Nanobody variants against TsaB

The target is the tRNA threonylcarbamoyladenosine biosynthesis protein TsaB from Gammaproteobacteria.

Target sequence: MSEPKLLAIDSATEYCSVAYSDGEQLVFRGQEAPRQHADLLLPFVQQVLAEAGSSLAELDAIIVGRGPGSFTGVRIAAGIAQGLAFSQRIPLVGVSSLQAMAQQAWRLGQVSQVLAAIDARMGEVYAGTYQVENGLMVAQHAEVVCAPNTIVTALDMAGNMAGNTAANVAAKKEQRSEWYGVGTGFVTYAAELAEALANVGATVVATHAEATVHFPHAIDMLALGRDAFLRGQAVPASEFELHYVRNEVTWQKLPGRG

Starting nanobody, numbered sequentially along the chain: EVQLLESGGGEVQPGGSLRLSCAASGFTFYDYAMSWYRQAPGKQREWVSTILAGGLTYYAESVKGRFTISRDNAKNTLYLQMSSLRAEDTAVYYCATSQGTRVKFSDESFYDYWGQGTLVTVKP

The two are predicted to dock like this:
Amino acid sequence: MSEPKLLAIDSATEYCSVAYSDGEQLVFRGQEAPRQHADLLLPFVQQVLAEAGSSLAELDAIIVGRGPGSFTGVRIAAGIAQGLAFSQRIPLVGVSSLQAMAQQAWRLGQVSQVLAAIDARMGEVYAGTYQVENGLMVAQHAEVVCAPNTIVTALDMAGNMAGNTAANVAAKKEQRSEWYGVGTGFVTYAAELAEALANVGATVVATHAEATVHFPHAIDMLALGRDAFLRGQAVPASEFELHYVRNEVTWQKLPGRG
Amino acid sequence: EVQLLESGGGEVQPGGSLRLSCAASGFTFYDYAMSWYRQAPGKQREWVSTILAGGLTYYAESVKGRFTISRDNAKNTLYLQMSSLRAEDTAVYYCATSQGTRVKFSDESFYDYWGQGTLVTVKP
Repeated sequence: MSEPKLLAIDSATEYCSVAYSDGEQLVFRGQEAPRQHADLLLPFVQQVLAEAGSSLAELDAIIVGRGPGSFTGVRIAAGIAQGLAFSQRIPLVGVSSLQAMAQQAWRLGQVSQVLAAIDARMGEVYAGTYQVENGLMVAQHAEVVCAPNTIVTALDMAGNMAGNTAANVAAKKEQRSEWYGVGTGFVTYAAELAEALANVGATVVATHAEATVHFPHAIDMLALGRDAFLRGQAVPASEFELHYVRNEVTWQKLPGRG
Repeated sequence: EVQLLESGGGEVQPGGSLRLSCAASGFTFYDYAMSWYRQAPGKQREWVSTILAGGLTYYAESVKGRFTISRDNAKNTLYLQMSSLRAEDTAVYYCATSQGTRVKFSDESFYDYWGQGTLVTVKP
């Protein structure tokens, strides 16, 4: 099987990026550009494809940063990806912002165990834990949203809901004795996260000389999305779904017990 | 100043193995694609392998399955593990980096900096 022609796009965080690879070249653009995602992302796609000498019709898949992150930024990337894919029936692969940051930490510093946290506003973080397997970060559970001081409880509950056996849960607890921290959650809530983890005998190292990671990058999404594509996980653009970790607005629920 | 310094070359019997290293300095190593090239006597320099900043790896068909490219970003070092070596692998091996937002792996004009090379000789 020849190398797939892949385009990755992301604007879920303050960093907007696009990357293309076809097994013979890499072309990318990236810029920290708060509130400019709509103005930058499509031009970056056009520039990257033109420089690669490639076209939409030649793409085997578009890899999309699916969040969590900025509500508006995630929707902009998804909308652009779906629009580009529609005319050429290009399948989409979603990649988590948290997983991509973990992958970046592996790339930059060969960190094998990551706690990723994005500042979710309103005193909360989006968080997840990742462990590298065969050069790719693997999610240990579903992503959570929680207050920083409740992160251990939230991660334990997500791990239990992942259907792990008692032996698997015990092994995972031993492996989380030291994590590398990535993402803006560790900028905003460093002390709270460290304290909550220390209370259960865990530590987080938030600084690595070669591997400080605040935002995901489309280059790391290419690595994760290529694997997902080769495993048959791409979907038609009409079936692509965003995953909203913070999805509830309680004042909009119907009266009475739901 | 960007510097790339290869080491690990030497003589080896057919079927043997060698590990090449490339020590990098003067740039933010982890941000850029790194490649190995080789030049046999009397031939043009040819692409061997590339590792992207994101960790994806690519290989020329002549070495696929026998050579493994890797990088250690904490040590700013690029590696090429060579196994099942053959006489046609005899060459000076170079590491190179591209510092643009585009690189074509097998087109040496996209690489801005090159090492001095290390000689690998596979005895007949």

All structures and binding effects here are computed rather than measured, and may be mistaken.

The first candidate changes binder phenylalanine 105 to serine, in CDR3. The starting design is the reference, and its placement on the target is too uncertain to assign contacts. The substitution appears to impair predicted binding. The variant cannot be placed either, so no contact explains the result.

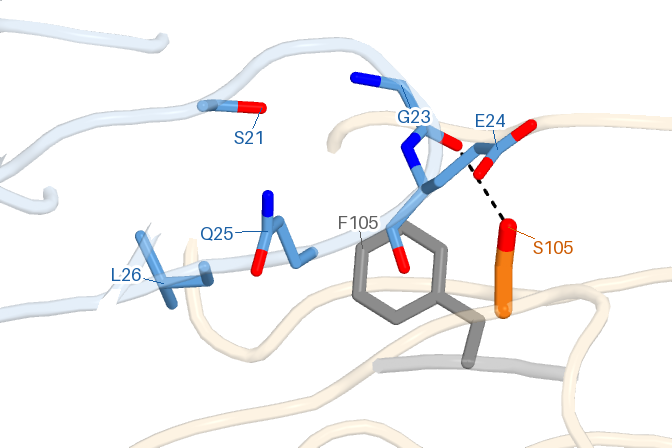
Phenylalanine 105 to serine near target Gly23 to Leu26, with the old side chain gray, the new one orange and target residues blue. Only one of the repeated predictions is pictured each time, with dashes for its possible hydrogen bonds; the description keeps to bonds found in a majority of the models.

In CDR2, binder leucine 52, also without assignable contacts, changes to lysine. The predicted verdict is an impaired binder. The pose stays unresolved, so a poor fit for a long, charged side chain is only a guess.

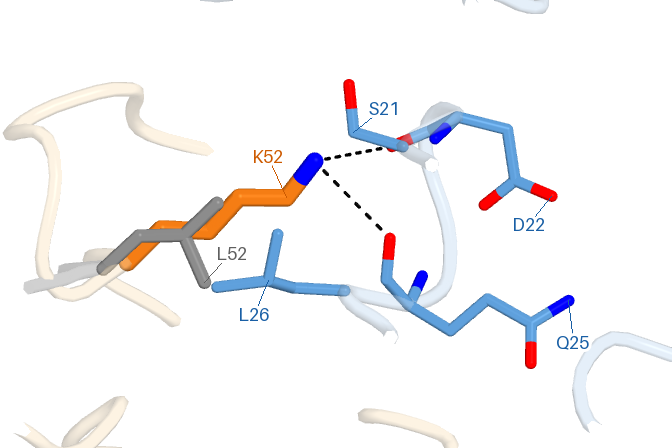
Leucine 52 to lysine, with target Ser21, Asp22, Gln25 and Leu26.

The next candidate changes neighboring alanine 53 to proline, again with no known target partners. With proline in place, predicted binding rises sharply, and this becomes the reference. The binder now has a well-defined pose, with Pro53 grazing target Leu26, Arg107 and Ile219. Such light contact suggests that the ring helps mainly by restricting the shape of CDR2.

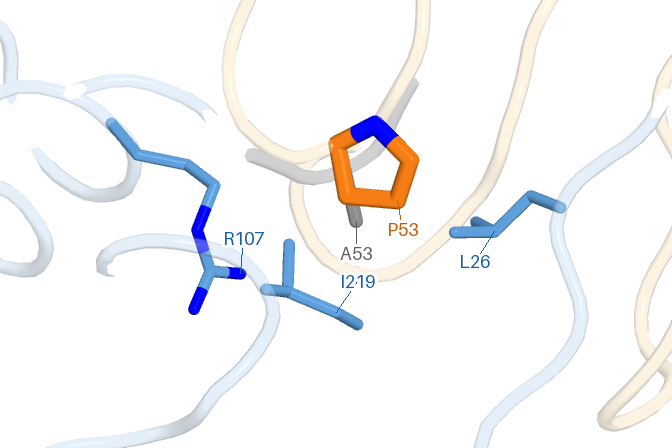
Alanine 53 to proline, with target Leu26, Arg107 and Ile219.

Binder Phe105 now lies against target Gly23, Glu24 and Gln25, and shares a backbone hydrogen bond with Glu24. For phenylalanine 105 to asparagine, the computed call is far worse. The binder no longer settles into a reliable pose, probably because a small polar side chain cannot replace the ring's broad packing surface.

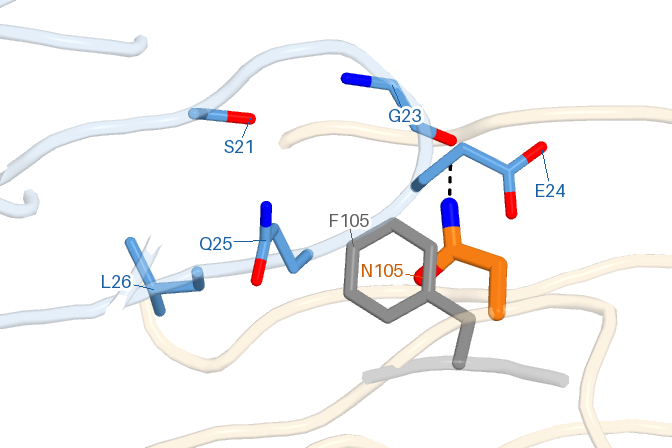
Phenylalanine 105 to asparagine, with target Ser21 and Gly23 to Leu26.

Binder Leu52 rests against Leu26 on a target strand. Changing leucine 52 to threonine appears to improve predicted binding, and Thr52 joins Pro53 in the reference. Threonine keeps the Leu26 contact, and binder Phe105 now reaches that leucine too. The shorter side chain may leave room for CDR2 and CDR3 to close around it.

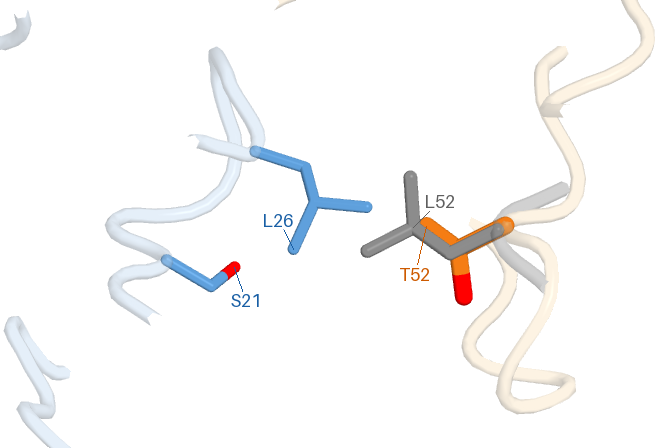
Leucine 52 to threonine, with target Ser21 and Leu26.

In CDR1, binder Tyr30 sits against Leu108 on a target helix. For tyrosine 30 to arginine, the predicted verdict is a greatly impaired binder. Arginine still meets Leu108, and binder Arg71 gains a backbone hydrogen bond to target Gln110, so the contacts do not explain the loss. A positive charge near target Arg107 may be unfavorable.

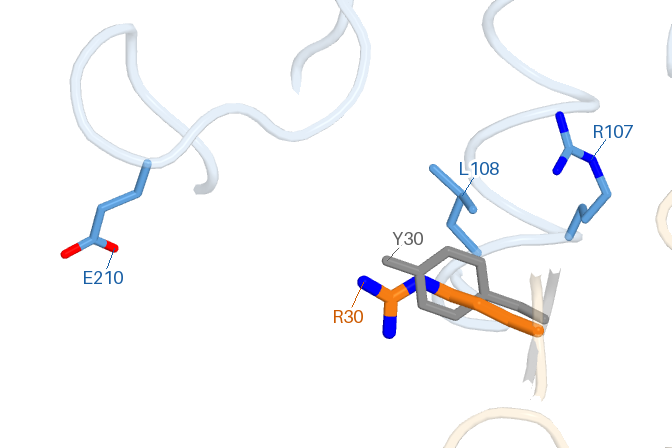
Tyrosine 30 to arginine, with target Arg107, Leu108 and Glu210.

Binder Leu56, in CDR2, covers a helical patch formed by target Leu222, Ala223 and Arg226. With leucine 56 changed to proline, predicted binding stays about level, and the reference keeps leucine. Proline holds Ala223 and Arg226 but gives up Leu222. Elsewhere, binder Asp31 gains a salt bridge with target Arg107, while binder Tyr58 loses its hydrogen bond to target Ser21. These changes may roughly cancel.

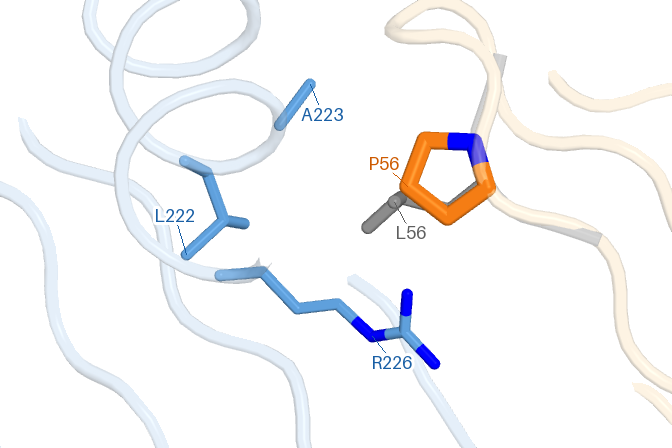
Leucine 56 to proline, with target Leu222, Ala223 and Arg226.

Also in CDR2, binder Tyr58 contacts target Glu3 and Gly23 besides bonding to Ser21. For tyrosine 58 to glycine, the computed call is better, and Gly58 is carried into the reference. Glycine only brushes Gly23, so direct contacts do not account for the gain. Removing the ring may relieve crowding or let the backbone relax.

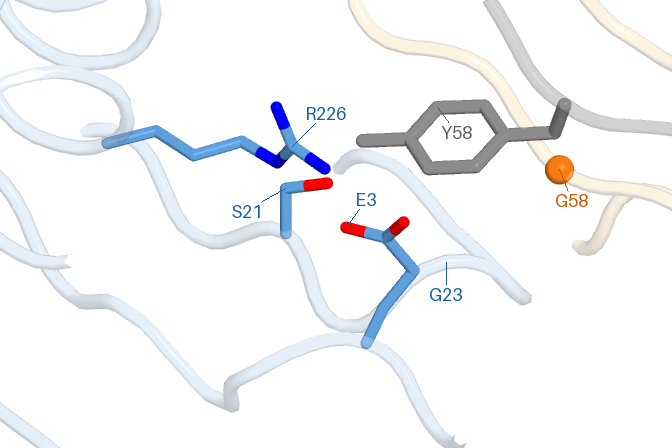
Tyrosine 58 to glycine, with target Glu3, Ser21, Gly23 and Arg226.

In CDR3, binder Val103 forms a main-chain hydrogen bond with the backbone of target Leu26. Changing valine 103 to proline appears to impair predicted binding severely. No dependable pose remains. Proline lacks an amide hydrogen and constrains the backbone, so it probably disrupts pairing with the target strand.

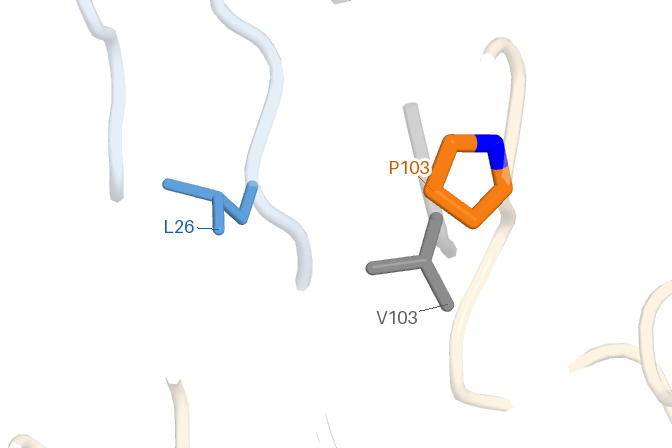
Valine 103 to proline, overlaid on the reference pose beside target Leu26.

Binder Thr57, in CDR2, makes only glancing contact with target Glu3 and Gly23. For threonine 57 to serine, the predicted verdict is a roughly equivalent binder, and threonine stays. Serine has no consistent target contact, which suggests that the lost methyl group contributes little.

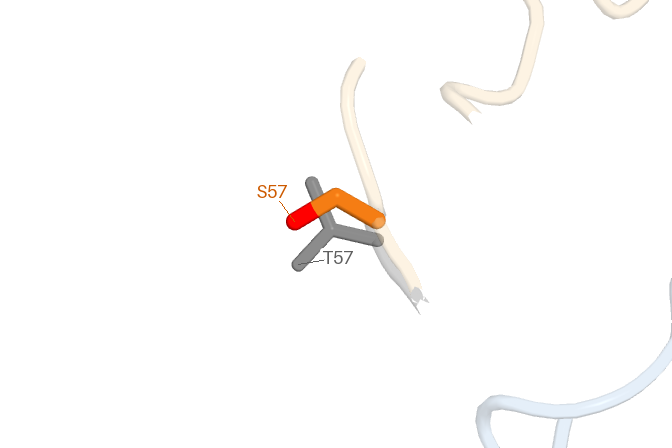
Threonine 57 to serine, with no target residue near enough to draw.

Another candidate changes binder tyrosine 30 to leucine, replacing the ring that lies on target Leu108. With leucine in place, predicted binding falls steeply. The Leu108 contact persists, and binder Lys64 gains a hydrogen bond to the backbone of target Met1. Neither explains the fall, but hydrophobic contact alone seems insufficient at position 30.

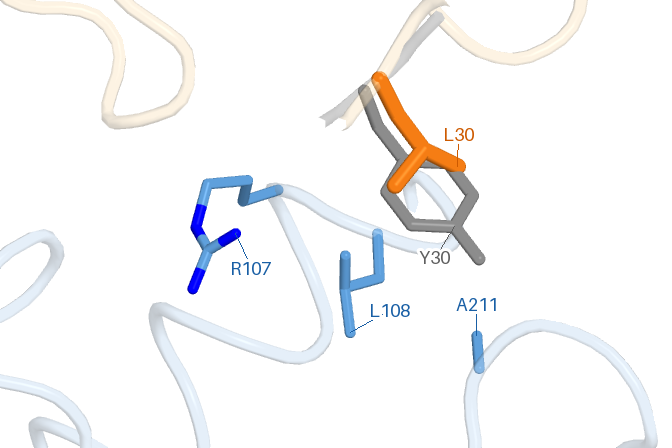
Tyrosine 30 to leucine, with target Arg107, Leu108 and Ala211.

Binder tyrosine 30 to arginine comes up again, now with Gly58 present and the tyrosine still against target Leu108. The computed call is worse. Arginine contacts Leu108 and target Glu210, forming both a salt bridge with the glutamate and a hydrogen bond to its backbone. However, binder Pro53 loses its packing against target Leu26, so the new interactions may come at the expense of how CDR2 sits.

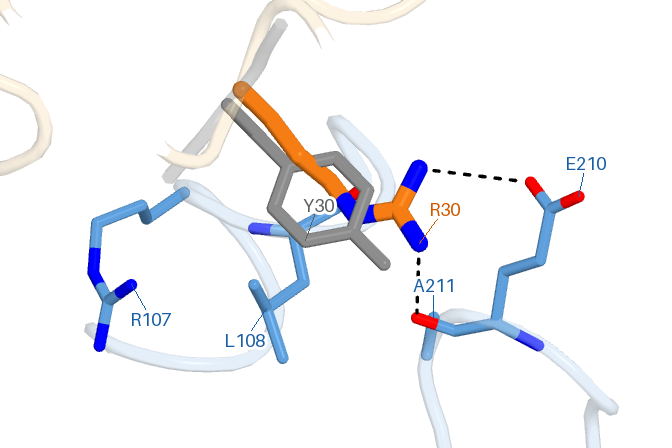
Tyrosine 30 to arginine, with target Arg107, Leu108, Glu210 and Ala211.

At the same contact with target Leu108, binder tyrosine 30 changes to glutamine. This appears to have little effect on predicted binding, and the reference retains tyrosine. Glutamine also lies against Leu108. Like tyrosine, it offers a packing surface with a polar, uncharged tip, which may be what suits this site.

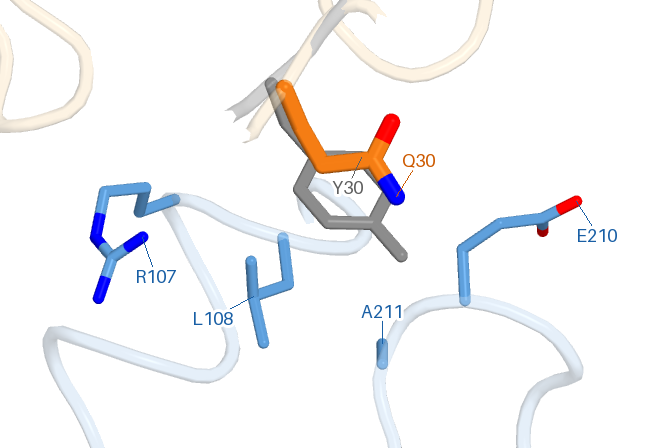
Tyrosine 30 to glutamine, with target Arg107, Leu108, Glu210 and Ala211.

Binder leucine 56, which spans target Leu222, Ala223 and Arg226, next changes to valine. The predicted verdict is a much poorer binder. Valine retains only Arg226. Since proline gives up Leu222 at no net cost, the likelier causes are the loss of Ala223 or an awkward fit for a side chain that branches close to the backbone.

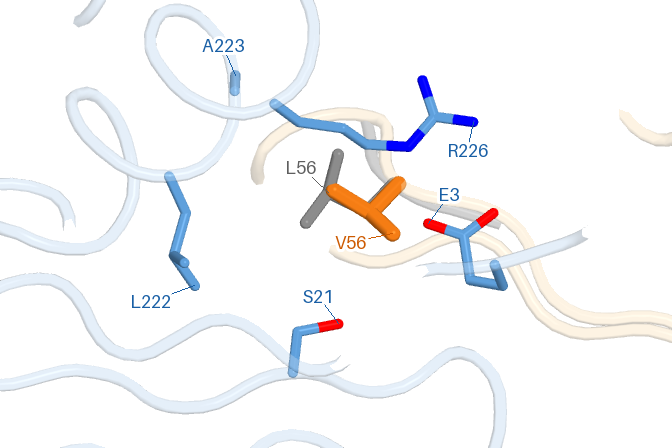
Leucine 56 to valine, with target Leu222, Ala223 and Arg226.

In CDR3, binder Arg102 lies along target Val27 and Glu51 and donates a hydrogen bond to the Glu51 backbone. With arginine 102 changed to lysine, predicted binding holds about steady, and arginine stays. Lysine reproduces these contacts, suggesting that either long, positively charged side chain can serve.

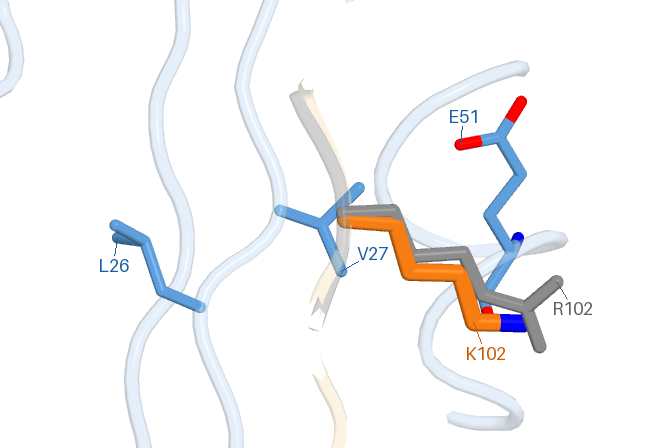
Arginine 102 to lysine, with target Leu26, Val27 and Glu51.

Binder Phe105 covers target Gly23, Glu24, Gln25 and Leu26 in the current reference, with its backbone bonded to Glu24. For phenylalanine 105 to methionine, the computed call is far worse. Methionine keeps Gly23, Glu24 and the hydrogen bond but loses Gln25 and Leu26. Binder Lys104 picks up Gln25, while binder Leu56 comes off target Arg226. Together with serine and asparagine, this suggests that the flat aromatic shape matters beyond hydrophobicity.

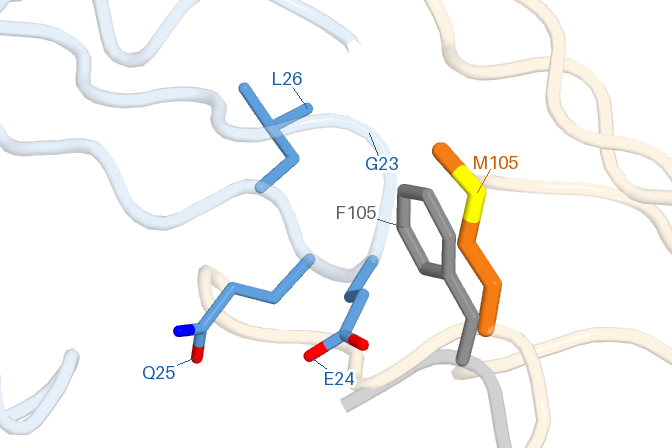
Phenylalanine 105 to methionine, with target Gly23 to Leu26.

Back in CDR1, binder tyrosine 30 changes to aspartate where it meets target Leu108. The substitution appears to impair predicted binding greatly. Aspartate still touches Leu108, so the contacts leave the result unexplained. A short, charged group may be costly to shield from water beside a leucine.

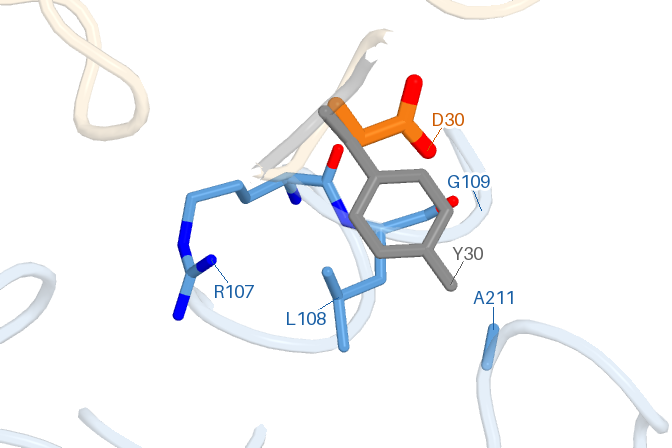
Tyrosine 30 to aspartate, with target Arg107, Leu108, Gly109 and Ala211.

The best design overall carries leucine 52 to threonine, alanine 53 to proline and tyrosine 58 to glycine, all in CDR2. It is predicted to bind far better than the start, and its interface is modelled with confidence.

Final sequence: EVQLLESGGGEVQPGGSLRLSCAASGFTFYDYAMSWYRQAPGKQREWVSTITPGGLTGYAESVKGRFTISRDNAKNTLYLQMSSLRAEDTAVYYCATSQGTRVKFSDESFYDYWGQGTLVTVKP

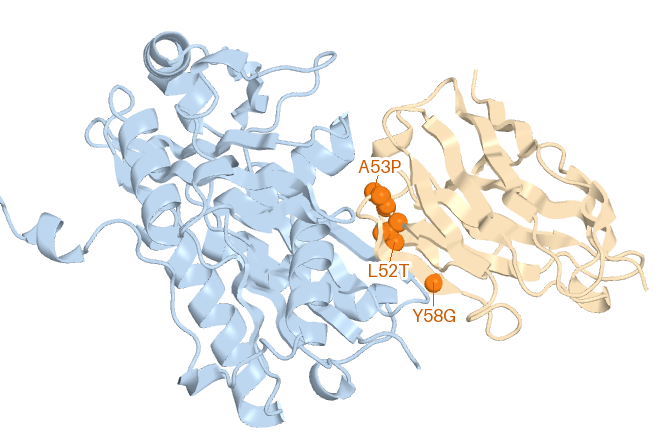
The whole final complex, with the target pale blue, the binder pale orange and side chains that differ from the start as orange spheres.

The predictions favor a binder whose CDR3 pairs backbone to backbone with the target: binder Thr101 with target Phe28, Val103 with Leu26, and Phe105 with Glu24. Along this stretch they favor phenylalanine at 105 and accept arginine or lysine at 102, while Thr101 also hydrogen-bonds to target Arg29. In the binder framework, Asn73 bonds to the backbone of target Arg107 and Ala74 rests on target Gln110, though neither position is varied here.

In CDR2, the predictions favor compact threonine at 52 and proline at 53 against target Leu26, leucine or proline at 56 against target Ala223 and Arg226, and glycine over tyrosine at 58. Position 57 accepts threonine or serine. In CDR1, position 30 does best against target Leu108 with uncharged, polar-tipped tyrosine or glutamine. The binder substitutions expected to weaken binding are arginine, aspartate or leucine at 30, lysine at 52, valine at 56, proline at 103, and serine, asparagine or methionine at 105.